# Mutating an antibody against ketohydroxyglutarate aldolase

Target, ketohydroxyglutarate aldolase from Arthrobacter: MNFTVTVQDSHRSEIQDVAERLRARGLEVDRVLEAVGMITGSAPEDRQAELEAVDGVSSVDGEVRFLLPPPDSDIQ

Starting antibody Fv, numbered sequentially along each chain: VH: EVQLLESGGGLVQPGGSLRLSCAASGFAFRFNRMSWVRQAPGKGLEWVSAIRGRDEKTYYADSVKGRFTISRDNSKNTLYLQMNSLRAEDTAVYYCAKFEDDSAYWGQGTLVTVSS VL: DIQMTQSPSSLSASVGDRVTITCRASQSIRDFLNWYQQKPGKAPKLLIYAASTLQSGVPSRFSGSGSGTDFTLTISSLQPEDFATYYCQQNYNKEALTFGQGTKVEIK

Predicted starting complex, target first:
Amino acid sequence: MNFTVTVQDSHRSEIQDVAERLRARGLEVDRVLEAVGMITGSAPEDRQAELEAVDGVSSVDGEVRFLLPPPDSDIQ
Amino acid sequence: EVQLLESGGGLVQPGGSLRLSCAASGFAFRFNRMSWVRQAPGKGLEWVSAIRGRDEKTYYADSVKGRFTISRDNSKNTLYLQMNSLRAEDTAVYYCAKFEDDSAYWGQGTLVTVSS
Amino acid sequence: DIQMTQSPSSLSASVGDRVTITCRASQSIRDFLNWYQQKPGKAPKLLIYAASTLQSGVPSRFSGSGSGTDFTLTISSLQPEDFATYYCQQNYNKEALTFGQGTKVEIK
Repeated sequence: MNFTVTVQDSHRSEIQDVAERLRARGLEVDRVLEAVGMITGSAPEDRQAELEAVDGVSSVDGEVRFLLPPPDSDIQ
Repeated sequence: EVQLLESGGGLVQPGGSLRLSCAASGFAFRFNRMSWVRQAPGKGLEWVSAIRGRDEKTYYADSVKGRFTISRDNSKNTLYLQMNSLRAEDTAVYYCAKFEDDSAYWGQGTLVTVSS
Repeated sequence: DIQMTQSPSSLSASVGDRVTITCRASQSIRDFLNWYQQKPGKAPKLLIYAASTLQSGVPSRFSGSGSGTDFTLTISSLQPEDFATYYCQQNYNKEALTFGQGTKVEIK
């Protein structure tokens, strides 16, 4: 399952440390988006509550894996 | 605000040594991968070396392996590049950089000139 | 290391022209491809990350496309401030963030 983790504003400058804590809880990290305060990755669906409990995490949003067009692939 | 400030560049003879420093501020330095990127006069960008945060594992471009050593002092928020056995082709502006998936921060660069 | 090859090495263009620069990776890098702009005497500026996502503050005339091995940067209507050198960079292998050799965009 793909997860998007929103990092607390207070931890944005430490986002790589938050990412390491998430890895320790089984998140396979794909991207660390410091400018927007988000971490993306994948983990088993039953890990969502565990990821939400990580220090520095504001929220965890899961989505079903499926093919999407890139957000801005041809519109600019 | 992320700030990176390189120092230690200068003129050196072939075979000589030089140590570059990069003072970092505005982020949790100890957790971040740090990189050196160089640019020879009139040429393109060349990745040189990187060092990971917590485990400090090091990586080098083939062109500098065995001659350059990247290191960090997390208590001083400082990145280093020790350059030994310098060659004319090492002449470049050397940038300290912090790369993330959606952002990149660069220092101003420091010039290293290797000339007889 | 993953090799990045840009084309062309340089080009001449006029204000208002559509400019296209290509970048090819030696292996699949998914969409882990960044584009940078560099002006003389300055550090590079990140324009696009994840192949197609514009960095904050970057004008909408810039766009990126591609995935896998073939990528394109397009400037839809070239402006005077866009004369610069452009670099692609892969960040698929985060241990060795290699760059393309650059494309210089010059005034015709």

Every structure here, and every gain, loss or tie in binding, is computed rather than measured.

## Heavy Y105F; light D31V, F32L

Light Asp31 forms a salt bridge with target Arg31, light Phe32 packs against that arginine, and heavy Tyr105 grazes target Glu34. How do three nonpolar replacements fare?

Prediction: Binding is much weaker than the parent's, with no reliable pose. Valine cannot pair with arginine and leucine lacks a flat ring, so Arg31 plausibly loses both supports.

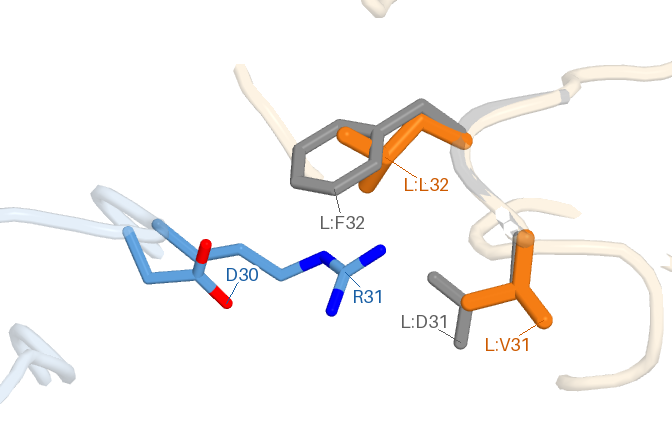
Light F32L and D31V overlaid on the parent's pose near target Asp30 and Arg31, with old side chains gray, new ones orange and target residues blue. Dashes in these pictures mark polar contacts in a single prediction; only those that persist from model to model count as bonds in the text.

## Heavy F27R, D101M; light F32E

Heavy Asp101 packs against target Arg31 and Val32 and hydrogen-bonds to the Val32 backbone. Heavy Phe27 brushes target Ser13, and light Phe32 rests on Arg31. What follows from rearranging the charges?

Prediction: The mutant binds far more weakly and cannot be placed confidently. Methionine may be a poor substitute for a carboxylate beside the target's backbone.

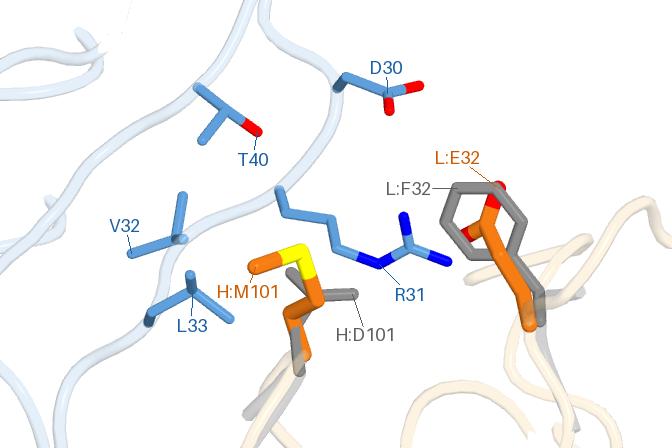
Heavy D101M and light F32E on the parent's pose, near target Arg31 and Val32.

## Heavy A28G, D101F; light F32L, S52D

Heavy Ala28 makes a backbone hydrogen bond with target Ser13 and packs on Glu14, while light Ser52 skims target Asp72. Heavy Asp101 and light Phe32 both contact target Arg31. What do these four mutations do?

Prediction: Binding is much weaker, and the pose is uncertain. Phenylalanine's ring cannot replace aspartate's hydrogen bonding, one of several possible causes.

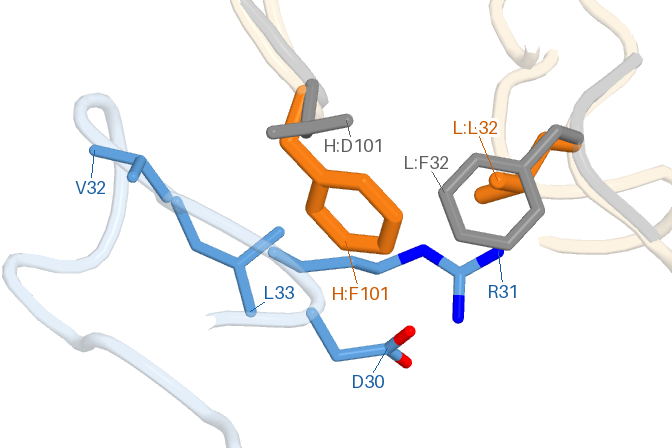
Heavy D101F and light F32L on the parent's pose, near target Arg31 and Val32.

## Heavy A28R, E100L, D101Y, D102K

Heavy Glu100 hydrogen-bonds to target Gln16 and lies against the like-charged Glu34. Heavy Asp101 holds the target backbone at Val32, and Asp102 holds it from Glu34 to Val36. Heavy Ala28 meets target Ser13 and Glu14. How does a less acidic CDR-H3 fare?

Prediction: Far weaker binding results, without a dependable pose. Losing both aspartates probably outweighs any relief of repulsion.

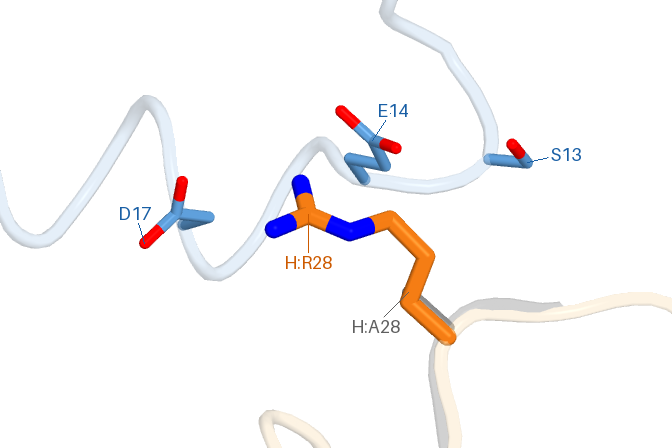
Heavy A28R on the parent's pose, near target Ser13, Glu14 and Asp17.

## Heavy D101Y; light D31E, F32Y, S52H

Heavy Asp101, light Asp31 and light Phe32 surround target Arg31, and light Ser52 is just within reach of target Asp72. What happens when all four grow?

Prediction: Binding is much weaker, and no clear pose emerges. D31E and F32Y are conservative, which casts suspicion on D101Y without isolating it.

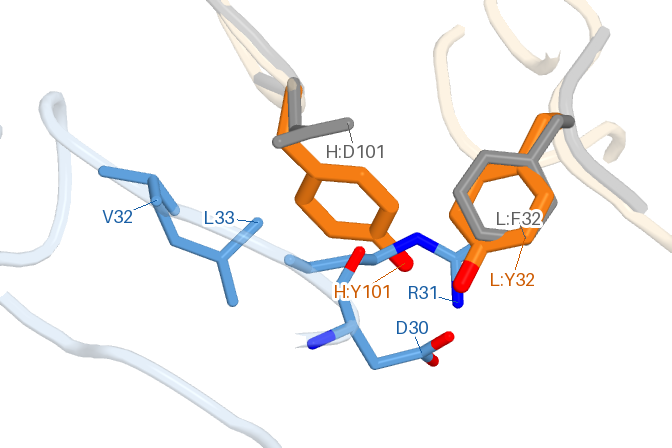
Heavy D101Y and light F32Y on the parent's pose, near target Arg31 and Val32.

## Heavy E100D, D102E; light S52N

Heavy Glu100 reaches target Gln16, heavy Asp102 bonds to the backbone of the target's Glu34–Val36 loop, and light Ser52 grazes target Asp72. Does length matter when charge is preserved?

Prediction: This mutant is a far weaker binder, with an unreliable pose. Hydrogen bonds need precise distances, so one carbon more or less may misplace a carboxylate.

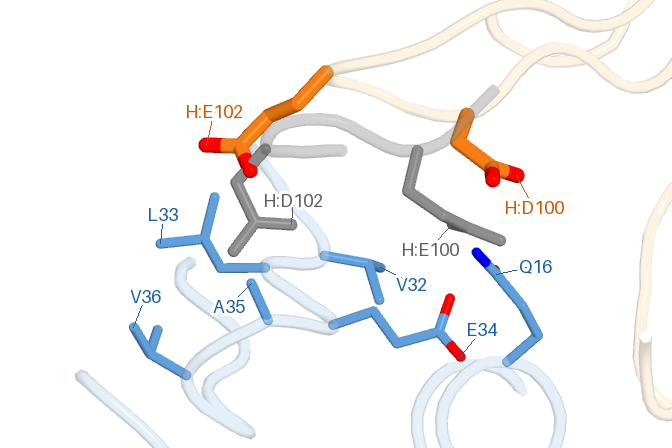
Heavy D102E and E100D near target Gln16 and Val32 through Val36.

## Heavy R54S, D101L; light R30Y, L54E

Light Arg30 pairs with target Asp30, though it also lies near target Arg31. Heavy Asp101 bonds to target Val32, while heavy Arg54 and light Leu54 have no steady contact. How does this combination compare?

Prediction: Binding is much weaker, and the placement is doubtful. Leucine resembles aspartate in shape but lacks its polarity, and tyrosine cannot keep the salt bridge; either could matter.

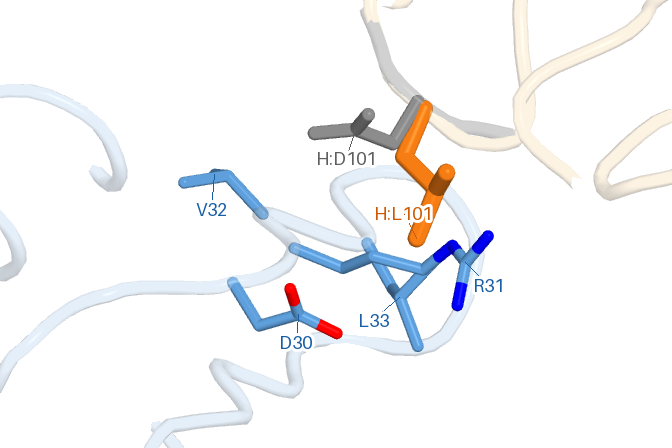
Heavy D101L on the parent's pose, near target Arg31 and Val32.

## Heavy S103T; light R30W, F32L, S52D

Light Arg30 and Phe32 engage target Asp30 and Arg31 respectively. Heavy Ser103 brushes target Glu34, and light Ser52 brushes Asp72. What is the effect of replacing them?

Prediction: The result is far weaker binding and no trustworthy pose. The CDR-H3 aspartates are intact, suggesting that the light-chain contacts matter too.

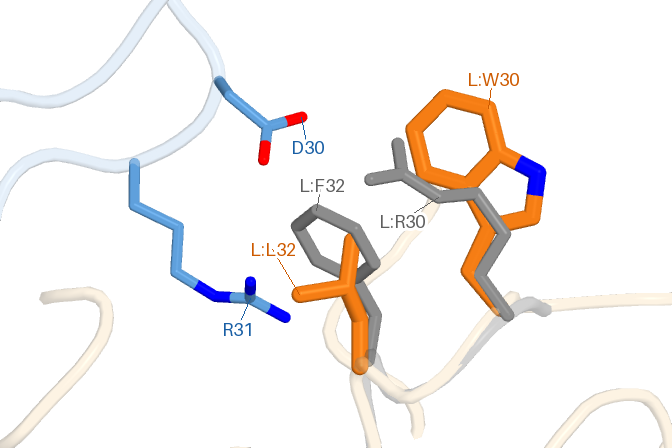
Light R30W and F32L on the parent's pose, near target Asp30 and Arg31.

## Heavy N32Q

Heavy Asn32, in CDR-H1, makes slight contact with Gln16 on a target helix. What does a longer amide do?

Prediction: Binding is stronger, and this mutant becomes the parent. Heavy Gln32 still only grazes Gln16, but heavy Glu100 now packs against Gln16 and no longer has its charge close to target Glu34. The benefit may therefore be indirect.

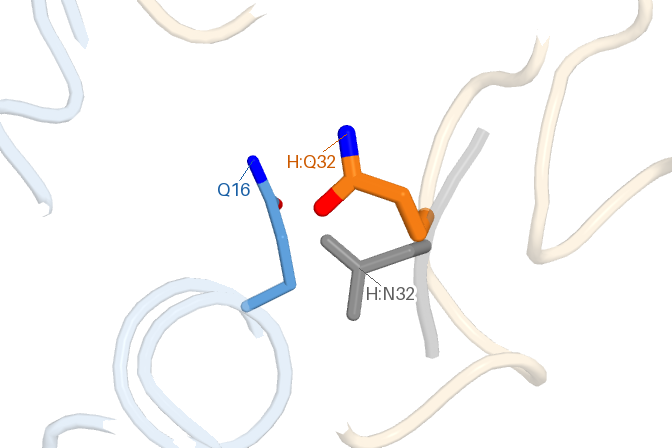
Heavy N32Q beside target Gln16.

## Heavy G26P, F27I, D102E, Y105W

Heavy Gly26 and Phe27 skim target Ser13, and heavy Tyr105 skims Glu34. Heavy Asp102 holds the target loop's backbone. How does the new parent respond?

Prediction: Binding becomes much weaker, with the pose unresolved. D102E again accompanies a large loss, although proline could also distort CDR-H1.

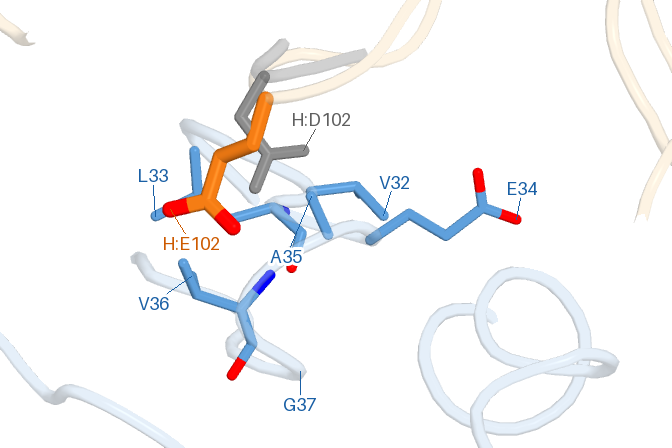
Heavy D102E on the parent's pose, near target Val32 through Gly37.

## Heavy E100S

Heavy Glu100 hydrogen-bonds to target Gln16 and packs against Gln16, Val32 and Glu34. How does a small, neutral residue compare?

Prediction: The mutant binds more weakly. Ser100 only brushes Val32 and Glu34, apparently too short to reach Gln16. Hydrogen bonds from heavy Ala28 to target Ser13 and heavy Ser103 to target Glu34 also disappear.

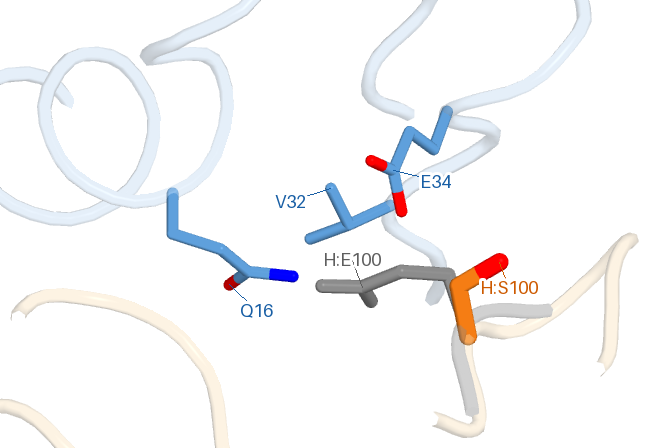
Heavy E100S near target Gln16, Val32 and Glu34.

## Heavy A28S, R54G, E100S

Heavy Ala28 sits against target Ser13 and Glu14, and heavy Glu100 spans target Gln16 and Glu34. In this parent, heavy Arg54 forms a salt bridge with target Glu20. What happens when all three change?

Prediction: Binding is stronger, and all three mutations pass into the next parent. Heavy Ser28 keeps alanine's contacts and adds a hydrogen bond to target Asp17, while heavy Gln32 packs on Gln16. Gly54 gives up the salt bridge, and Ser100 makes little contact. Since E100S alone weakens predicted binding, A28S, R54G or both must compensate, plausibly through the Asp17 bond.

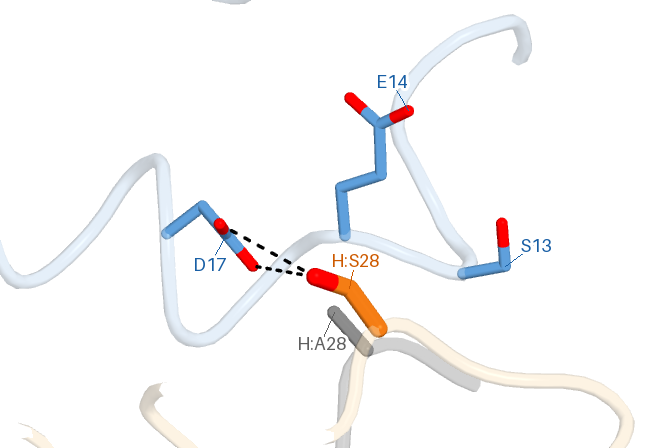
Heavy A28S near target Ser13, Glu14 and Asp17.

## Light Y49P, T53Y, Q55L, A96P

Light Tyr49, a framework residue, grazes target Leu33 and Val36. Light Thr53, Gln55 and Ala96 have no steady target contact. What do these peripheral mutations do?

Prediction: Stronger binding makes this mutant the parent. Of the new residues, only Tyr53 reaches the target, brushing Val36. However, heavy Ser100 gains hydrogen bonds to the backbone of target Val32 and Glu34. Together, the mutations may help position CDR-H3.

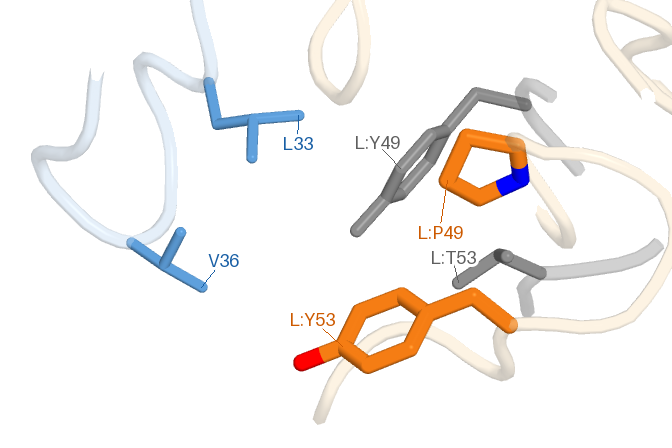
Light T53Y and Y49P near target Leu33 and Val36.

## Heavy S103H

Heavy Ser103 lightly touches target Glu34 and Ala35. What does a ring do here?

Prediction: Binding is weaker. His103 packs on Ala35, but heavy Ser100 loses both bonds to the target backbone. The added bulk probably nudges CDR-H3 out of alignment.

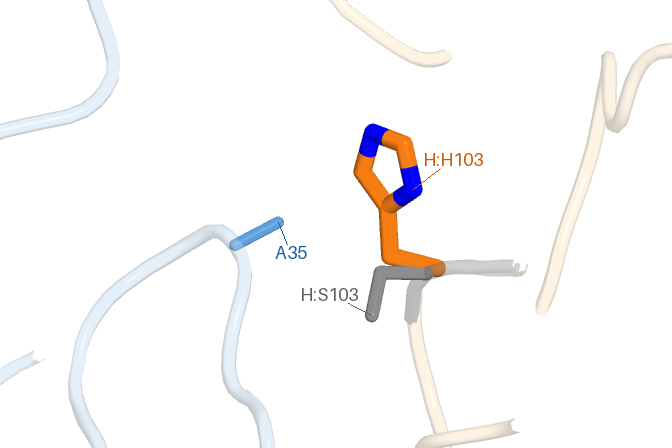
Heavy S103H near target Ala35, with the parent laid onto the mutant's pose.

## Heavy F99Y

Heavy Phe99 just reaches target Gln16. Does adding a hydroxyl matter?

Prediction: Binding is essentially unchanged, and the parent is kept. Tyr99 still only grazes Gln16, so its hydroxyl seems to find no target partner. Heavy Ser100 gains packing against target Glu34 without evident benefit.

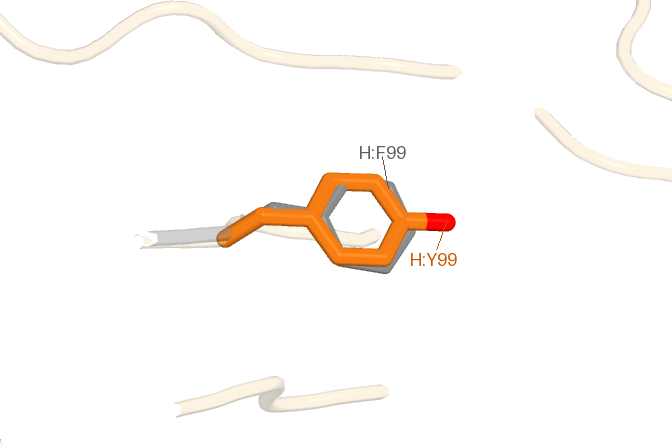
Heavy F99Y, with no target residue near enough to draw.

## Heavy S28N

Heavy Ser28 bonds to the backbone of target Ser13, packs on Glu14 and hydrogen-bonds to Asp17. How does another polar residue compare?

Prediction: Binding is much weaker. Asn28 retains only the Asp17 bond. Heavy Phe31 also loses its packing on target Gln16 and Glu20, and heavy Gln32 its packing on Gln16. The larger side chain likely pushes CDR-H1 away from the helix.

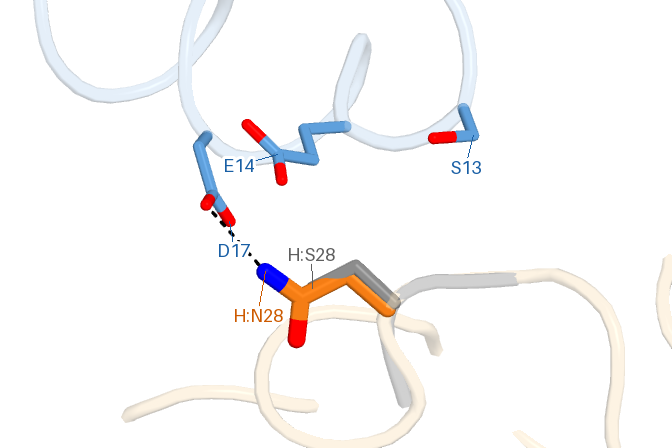
Heavy S28N near target Ser13, Glu14 and Asp17, with the parent laid onto the mutant's pose.

## Light S28R, R30S, F32P

Light Arg30 pairs with target Asp30, light Phe32 packs on target Arg31, and light Ser28 has no steady contact. What comes of reshaping CDR-L1?

Prediction: The mutant binds far more weakly, and its pose shifts. Light Arg28 and Ser30 make no steady contact, Pro32 only skims Arg31, and heavy Ser100 loses its bonds to the target backbone. CDR-L1 seems to help hold the whole antibody in position.

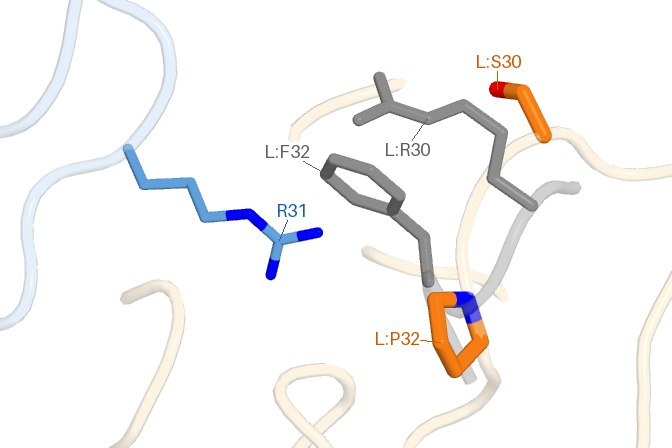
Light R30S and F32P near target Arg31, with the parent laid onto the mutant's pose.

## What this target wants

The best design carries heavy A28S, N32Q, R54G and E100S with light Y49P, T53Y, Q55L and A96P. Its modelled interface is confident, and its predicted binding is much stronger than the starting antibody's.

Final sequence: VH: EVQLLESGGGLVQPGGSLRLSCAASGFSFRFQRMSWVRQAPGKGLEWVSAIRGGDEKTYYADSVKGRFTISRDNSKNTLYLQMNSLRAEDTAVYYCAKFSDDSAYWGQGTLVTVSS VL: DIQMTQSPSSLSASVGDRVTITCRASQSIRDFLNWYQQKPGKAPKLLIPAASYLLSGVPSRFSGSGSGTDFTLTISSLQPEDFATYYCQQNYNKEPLTFGQGTKVEIK

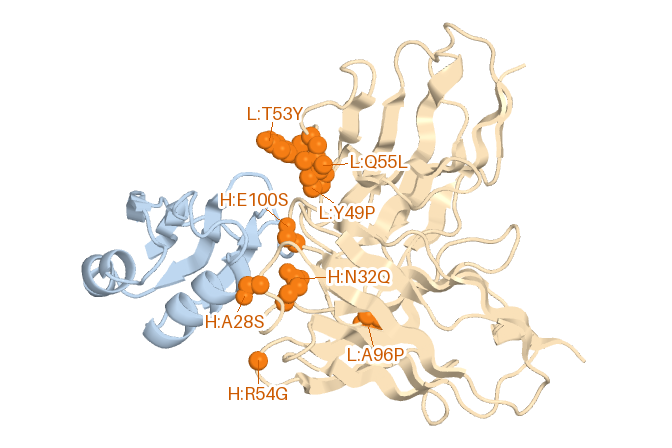
The final complex, with the target pale blue, the antibody pale orange and mutated side chains as orange spheres.

Along target Val32 to Val36, the predictions favor short polar side chains that bond to the backbone: heavy Asp101 and Asp102, joined by Ser100 when the surrounding mutations support it. Heavy Lys98, never varied, pairs with target Glu34.

At target Asp30 and Arg31, they favor complementary charges and an aromatic ring, supplied by light Arg30, Asp31 and Phe32. These residues and the two heavy aspartates change only in combination, so their individual importance is inferred.

Near target Ser13 to Glu20, they favor a small hydroxyl side chain at heavy 28, with heavy Phe31 and Gln32 packed against the helix.

The predictions argue against added bulk at heavy 28 or 103, hydrophobic replacements for heavy Asp101, lengthening or reversing the charge of heavy Asp102, and stripping the CDR-L1 contacts.